The starting design was a 93-residue helical minibinder directed against a gamma-glutamylcyclotransferase AIG2-like domain-containing protein from an unclassified Reichenbachiella.

Target sequence: MNTTQRLFVYGTLLQSHDNPYARLLRANARYLADGIFQGKLYQVDVYPGVLSSADPSHQVHGQVYEFDKANADQVLIQLDAYEGIGPDFSWPHEYVRESASIHCGEKTYTCWVYLYNRRVAEHQWIASGRFI

Starting binder sequence: MFERALELAKRASPKELALYAYRYARETVGDITYQDLWKDPRFDQASIILNAYRMGVISEEEAERLLEELSEKYEGLEEFLDDVAEYAERVER

Predicted structure:
Amino acid sequence: MNTTQRLFVYGTLLQSHDNPYARLLRANARYLADGIFQGKLYQVDVYPGVLSSADPSHQVHGQVYEFDKANADQVLIQLDAYEGIGPDFSWPHEYVRESASIHCGEKTYTCWVYLYNRRVAEHQWIASGRFI
Amino acid sequence: MFERALELAKRASPKELALYAYRYARETVGDITYQDLWKDPRFDQASIILNAYRMGVISEEEAERLLEELSEKYEGLEEFLDDVAEYAERVER
Repeated sequence: MNTTQRLFVYGTLLQSHDNPYARLLRANARYLADGIFQGKLYQVDVYPGVLSSADPSHQVHGQVYEFDKANADQVLIQLDAYEGIGPDFSWPHEYVRESASIHCGEKTYTCWVYLYNRRVAEHQWIASGRFI
Repeated sequence: MFERALELAKRASPKELALYAYRYARETVGDITYQDLWKDPRFDQASIILNAYRMGVISEEEAERLLEELSEKYEGLEEFLDDVAEYAERVER
């Protein structure tokens, strides 16, 4: 069964970032929409991470990309590697890839999201929900 | 040789490698951003080669050859990657 896959990005894979992995995403998936993830964005280092939140006022702004069905898994394996996810990396990984609902205006899409998998401090919270 | 950088690439994701390179550059070169690191074509291209090696797409011998070719184009690449790897080893202790 072929399922259309989507990825919500909020950090160094955003369209405004130019690195090999952001380019890989853009070469293999189309920009679908700007979106909002219900969660909190943290400045975990020079790059961000997100945690989900039960508070609907917590918003993380980002972009939704939609993959070609044939290539999605191969591209996601490479993006997982960029995020330090895979059998070659020490557990627990810094990020985990999880499915979440992303709000794009009046539409909601089920998307993959790279969630932060380590402790954060509240002073690291980016209240705007936007990473530059 | 690129031995230390290839060893680091086996245990570090491309994001982690970039973080080590960024922190090393901040300590030695000065006020740069994480995005500035990726704008350096020397690091950008080396990162692609190193990740291909880590993923098993190319052999160690081919990775060394490609990095040597890149170092002919970009002066100081071997020293830079060696210094980044040494920095990483130091902070991991």

The binder met the target with its second, third and fourth helices. On helix 2, P14 lay against target Y21 and Y82, while K15 rested on target Y47 and Y82 and paired with E83. Further along, binder L19, Y22 and R23 covered the target loop from D45 to Y47. Helix 3 placed Y34 against target T12 and V46, and W38 against N19 and P20. From helix 4, D44 and R54 formed salt bridges with target R23 and D88, respectively, and N51 hydrogen-bonded to target Y21.

All structures and effects described here came from computation, with none measured in an experiment. Each mutant of the binder was compared with the parent sequence, meaning the best design up to that point.

The change I48→R, in helix 4, left predicted affinity about the same. Isoleucine had lain against target P20, and arginine kept that contact, presumably through the hydrocarbon part of its side chain. It also brought a positive charge near target R23, at no evident net cost. The parent sequence was retained.

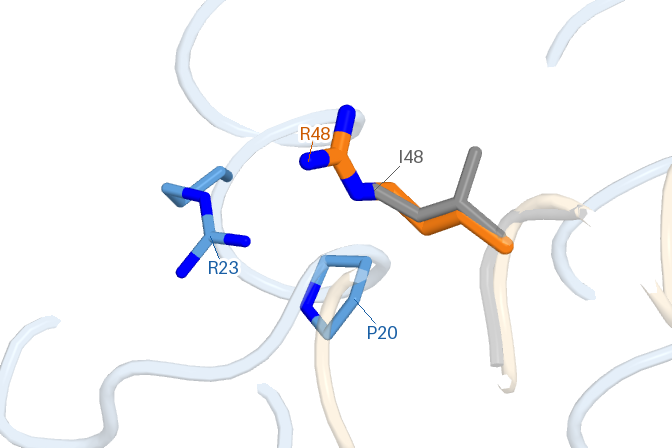
I48→R beside target P20 and R23, with the old side chain in gray, the new one in orange and target residues in blue. Throughout, dashed lines are the polar contacts of just the one model drawn; some don't hold up in repeat predictions, and the text doesn't count them.

A mutant combining S13→A and L19→K was a comparable predicted binder and was not kept. In the loop before helix 2, alanine touched target F89 as serine had. Lysine took over the contacts of leucine with target D45 and Y47. Both replacements thus preserved the existing packing, and neither the serine hydroxyl nor the branched leucine appeared essential.

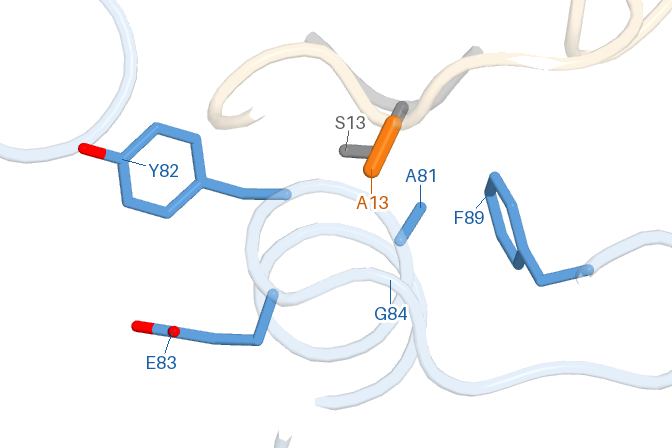
S13→A with target A81, Y82, E83, G84 and F89.

With R11→Q and S13→N together, the modelled interaction became much weaker. Binder R11, in helix 1, had only grazed target F89, and glutamine made no lasting contact. The larger asparagine at position 13 reached target Y82 and G84 as well as F89. Meanwhile, binder K15 lost its backbone hydrogen bond to target Y82, L19 lost its contact with Y47, and R54 no longer paired with D88. Asparagine may have crowded a space suited to serine or alanine, although the two changes were not tested separately. Both were discarded.

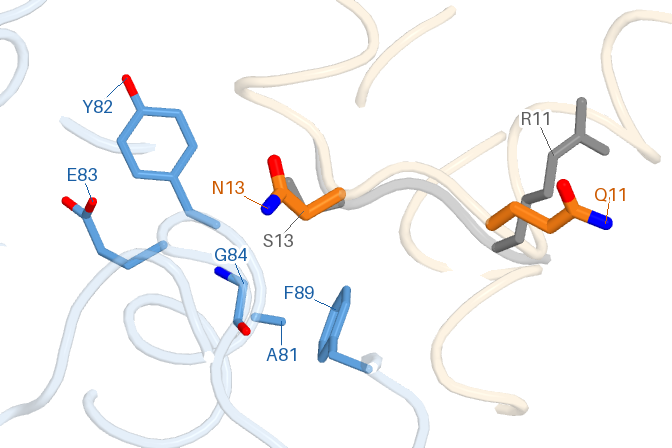
S13→N and R11→Q, shown with the target segment A81 to G84 and with F89.

Replacing the tyrosine of helix 3, Y34→A, lowered predicted affinity sharply. The aromatic ring had lain against target T12 and V46, whereas alanine only just reached V46. No other contact changed appreciably, so the likely cause was the loss of buried surface that a single methyl group could not replace. Tyrosine stayed in the parent sequence.

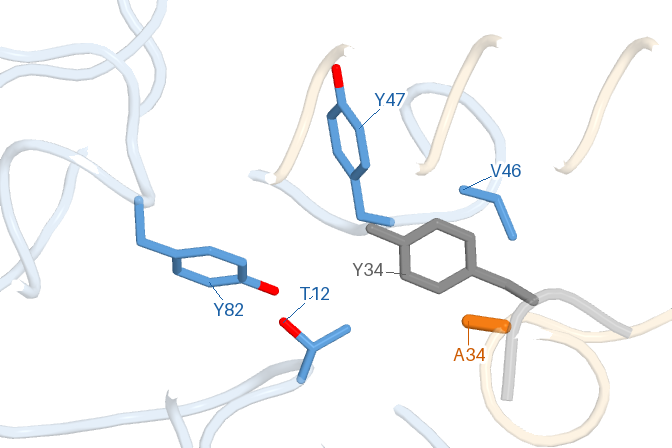
Y34→A among target T12, V46, Y47 and Y82.

The double mutant carrying S47→R and I48→R was a far poorer predicted binder and was set aside. Binder S47 had made only glancing contact with target Y21. Arginine in its place lay on target P20, while R48 had no steady partner. Binder D44 lost both its contact with P20 and its salt bridge to target R23, and new contacts elsewhere did not compensate. Since I48→R alone had been tolerated, the fault probably lay with the arginine at position 47 or with the pairing of two bulky, positive side chains near target R23.

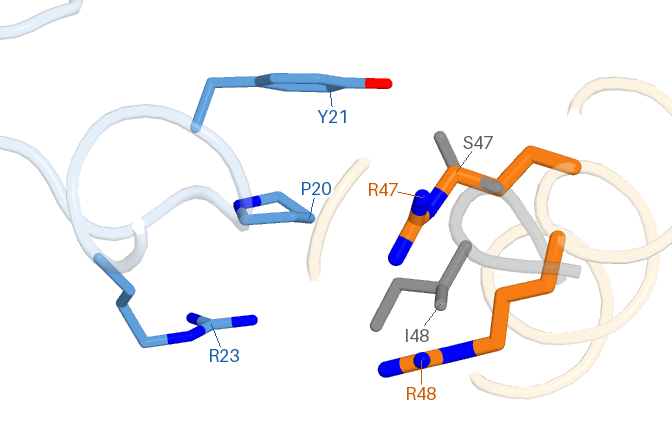
S47→R and I48→R near target P20, Y21 and R23.

On the change K15→F in helix 2, the modelled interface deteriorated greatly. Phenylalanine still lay against target Y47 and Y82 and kept the backbone hydrogen bond to Y82, but it could not form the salt bridge to E83. Binder L19 also lost contact with target D45. Lysine, which was retained, seemed to suit this site in two ways: its hydrocarbon chain fitted against the aromatic rings, and its charged tip met an acid.

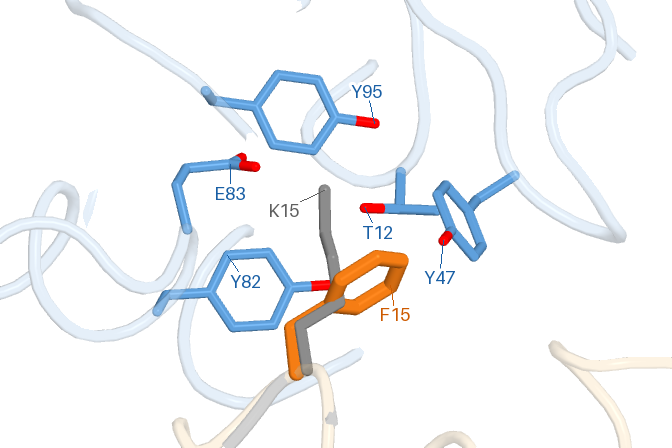
K15→F with target T12, Y47, Y82, E83 and Y95.

Predicted affinity increased with S47→V. Like serine, valine did little more than brush target Y21. Elsewhere, binder M55 gained a contact with target Q78, and K15 lost its backbone hydrogen bond to Y82. These shifts did not clearly explain the gain. A compact nonpolar group may have suited the edge of the tyrosine ring or the surrounding binder residues better than a hydroxyl, without the bulk and charge of arginine. This mutant became the parent sequence.

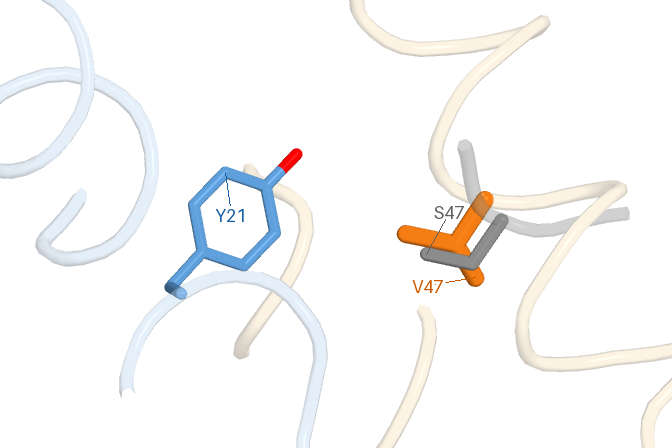
S47→V next to target Y21.

The change R11→Y made no appreciable difference to the modelled interaction and was not carried forward. Tyrosine, like arginine, was at the limit of contact with target F89, although the backbone hydrogen bond between binder K15 and target Y82 reappeared. Position 11 seemed too peripheral for an aromatic ring to add useful packing.

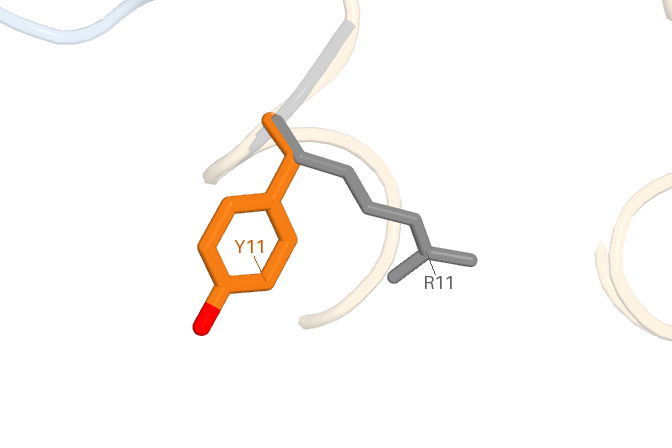
R11→Y, with no target residue close enough to be drawn.

When P14→M was combined with D44→E, predicted affinity was much lower. Proline, at the start of helix 2, had touched both target Y21 and Y82, but methionine touched only Y21. Glutamate preserved the contacts of aspartate with target P20 and R23. The salt bridge from binder R54 to target D88 disappeared, as did the contact of M55 with Q78. The loss of a compact, rigid proline was the more plausible cause, but the pair did not isolate it. Neither change was kept.

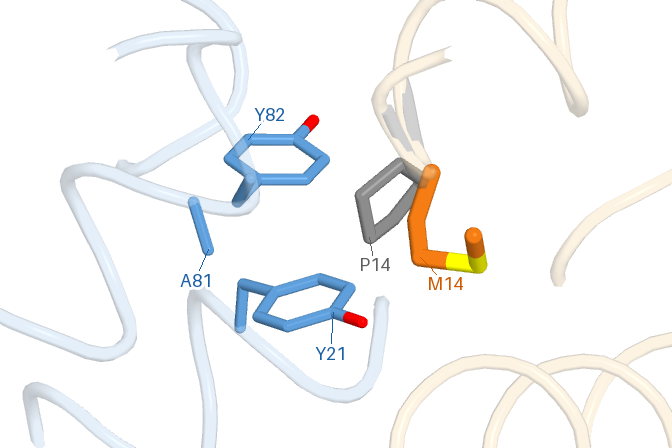
P14→M with target Y21, A81 and Y82.

The single change D44→Q gave a predicted binder on a par with the parent sequence, which remained in place. Glutamine still lay against target P20 and replaced the salt bridge to target R23 with a hydrogen bond. A neutral polar partner therefore appeared sufficient for this arginine. The tolerance of a longer side chain here also added to the suspicion that P14→M had harmed the preceding mutant.

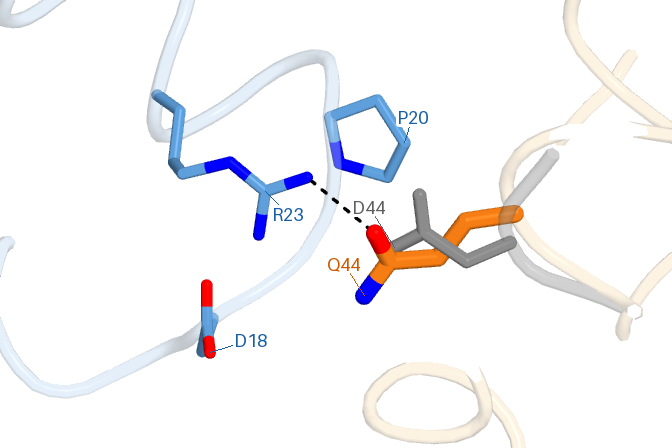
D44→Q beside target D18, P20 and R23.

Reversing a charge in helix 2 with E16→K made the modelled interaction stronger. Glutamate had sat close to target E94, an unfavorable pairing of two acids. Lysine removed that pairing, although it lay near another like charge, target R118. The backbone hydrogen bond from binder K15 to target Y82 was also present again. Relief of the repulsion with E94 was a reasonable explanation, and K16 joined V47 in the parent sequence.

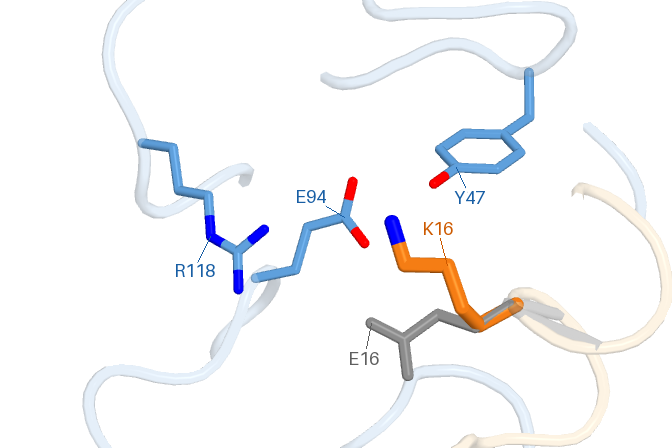
E16→K with target Y47, E94 and R118.

Predicted affinity was essentially unchanged by Y22→K, also in helix 2. Lysine lay against target V46 as the ring had, suggesting that a long aliphatic chain could provide the modest cover needed there. In this model, binder K16 formed a salt bridge with target E94 and Y34 hydrogen-bonded to target Y82, but there was no net benefit. The change was not adopted.

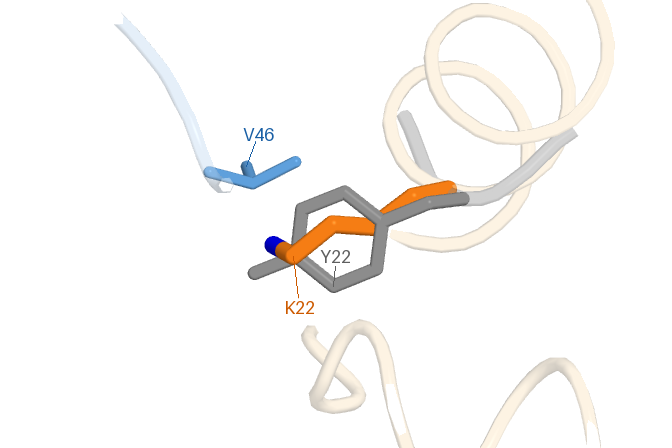
Y22→K against target V46.

The conservative change R23→K in the binder likewise left the modelled interface about as favorable as before. Lysine maintained the salt bridge to target D45, so either basic side chain appeared able to serve this acid. The parent sequence kept its arginine.

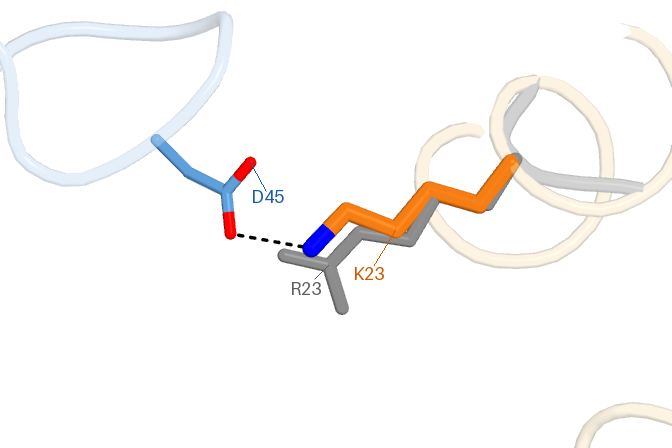
Binder R23→K opposite target D45.

With L37→I and V57→E, the modelled interface improved. Position 37, in helix 3, made no steady contact with the target as either leucine or isoleucine. Valine 57, in the loop after helix 4, had made none either, but glutamate reached target Q78 and formed a hydrogen bond. The binder's W38, next to position 37, also gained a contact with target Y82. The benefit could have come from the new polar contact, from a subtle repacking of helix 3, or from both. The two changes entered the parent sequence together.

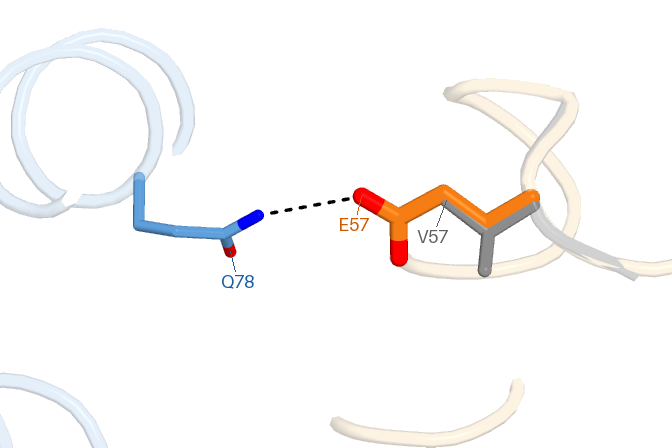
V57→E beside target Q78.

Shortening a side chain with K16→A had little effect on predicted affinity. In the current parent sequence, lysine formed a salt bridge with target E94 while remaining near R118, and alanine had neither interaction. The attraction and repulsion may have roughly cancelled. This suggested that the earlier gain at position 16 owed more to removing glutamate than to adding lysine. K16 was nevertheless retained, as alanine offered no advantage.

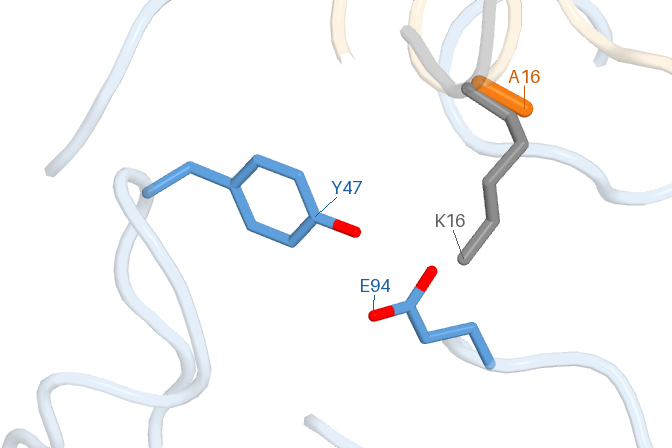
K16→A with target Y47 and E94.

The mutant with E57→D was also a similar predicted binder and did not replace the parent sequence. Aspartate, shorter by one methylene group, lost the hydrogen bond to target Q78 and made no other steady contact. That bond was therefore unlikely to account by itself for the gain from L37→I and V57→E, leaving the isoleucine or the replacement of valine by an acid as possible contributors.

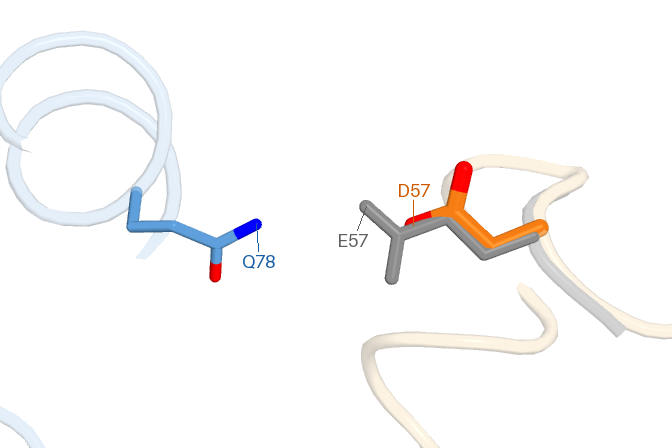
E57→D near target Q78.

The best design overall carried E16→K, L37→I, S47→V and V57→E. It was a much better predicted binder than the starting design, and its interface was modelled with confidence.

Final binder sequence: MFERALELAKRASPKKLALYAYRYARETVGDITYQDIWKDPRFDQAVIILNAYRMGEISEEEAERLLEELSEKYEGLEEFLDDVAEYAERVER

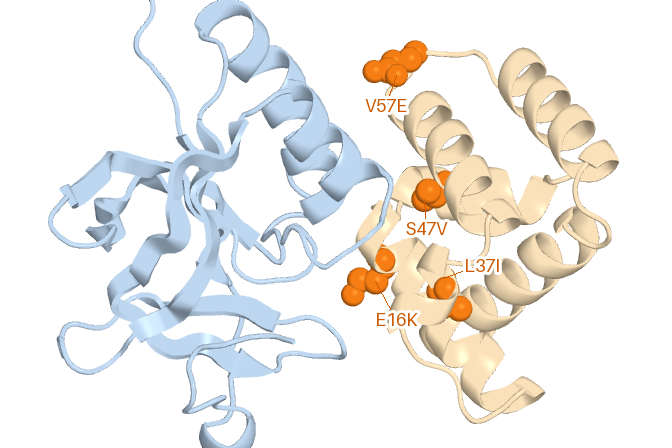
The final complex, with the target in pale blue, the binder in pale orange and the side chains that differ from the start as orange spheres.

Taken together, the predictions favored a binder that covered the target's exposed rings and paired with the charges around them. The clearest preferences were for a large side chain such as tyrosine at binder position 34, against target V46 and Y47, and for lysine at position 15, lying on Y47 and Y82 and reaching E83. Less directly, they favored a small residue at position 13 beside target F89 and proline at position 14 against Y21 and Y82. Binder W38, N51 and R54 also contacted the target in the final model but were never varied.

Around this center, the predictions favored valine at binder position 47, lysine or alanine at 16, and isoleucine at 37 together with an acid at 57. Either basic residue at 23 served target D45, and aspartate or glutamine at 44 served target R23, while positions 11, 19, 22 and 48 each tolerated a quite different side chain. The features to avoid, on these models, were an acid facing target E94, neighboring arginines near target P20 and R23, the loss of bulk at position 34, and an aromatic ring in place of the charge at position 15.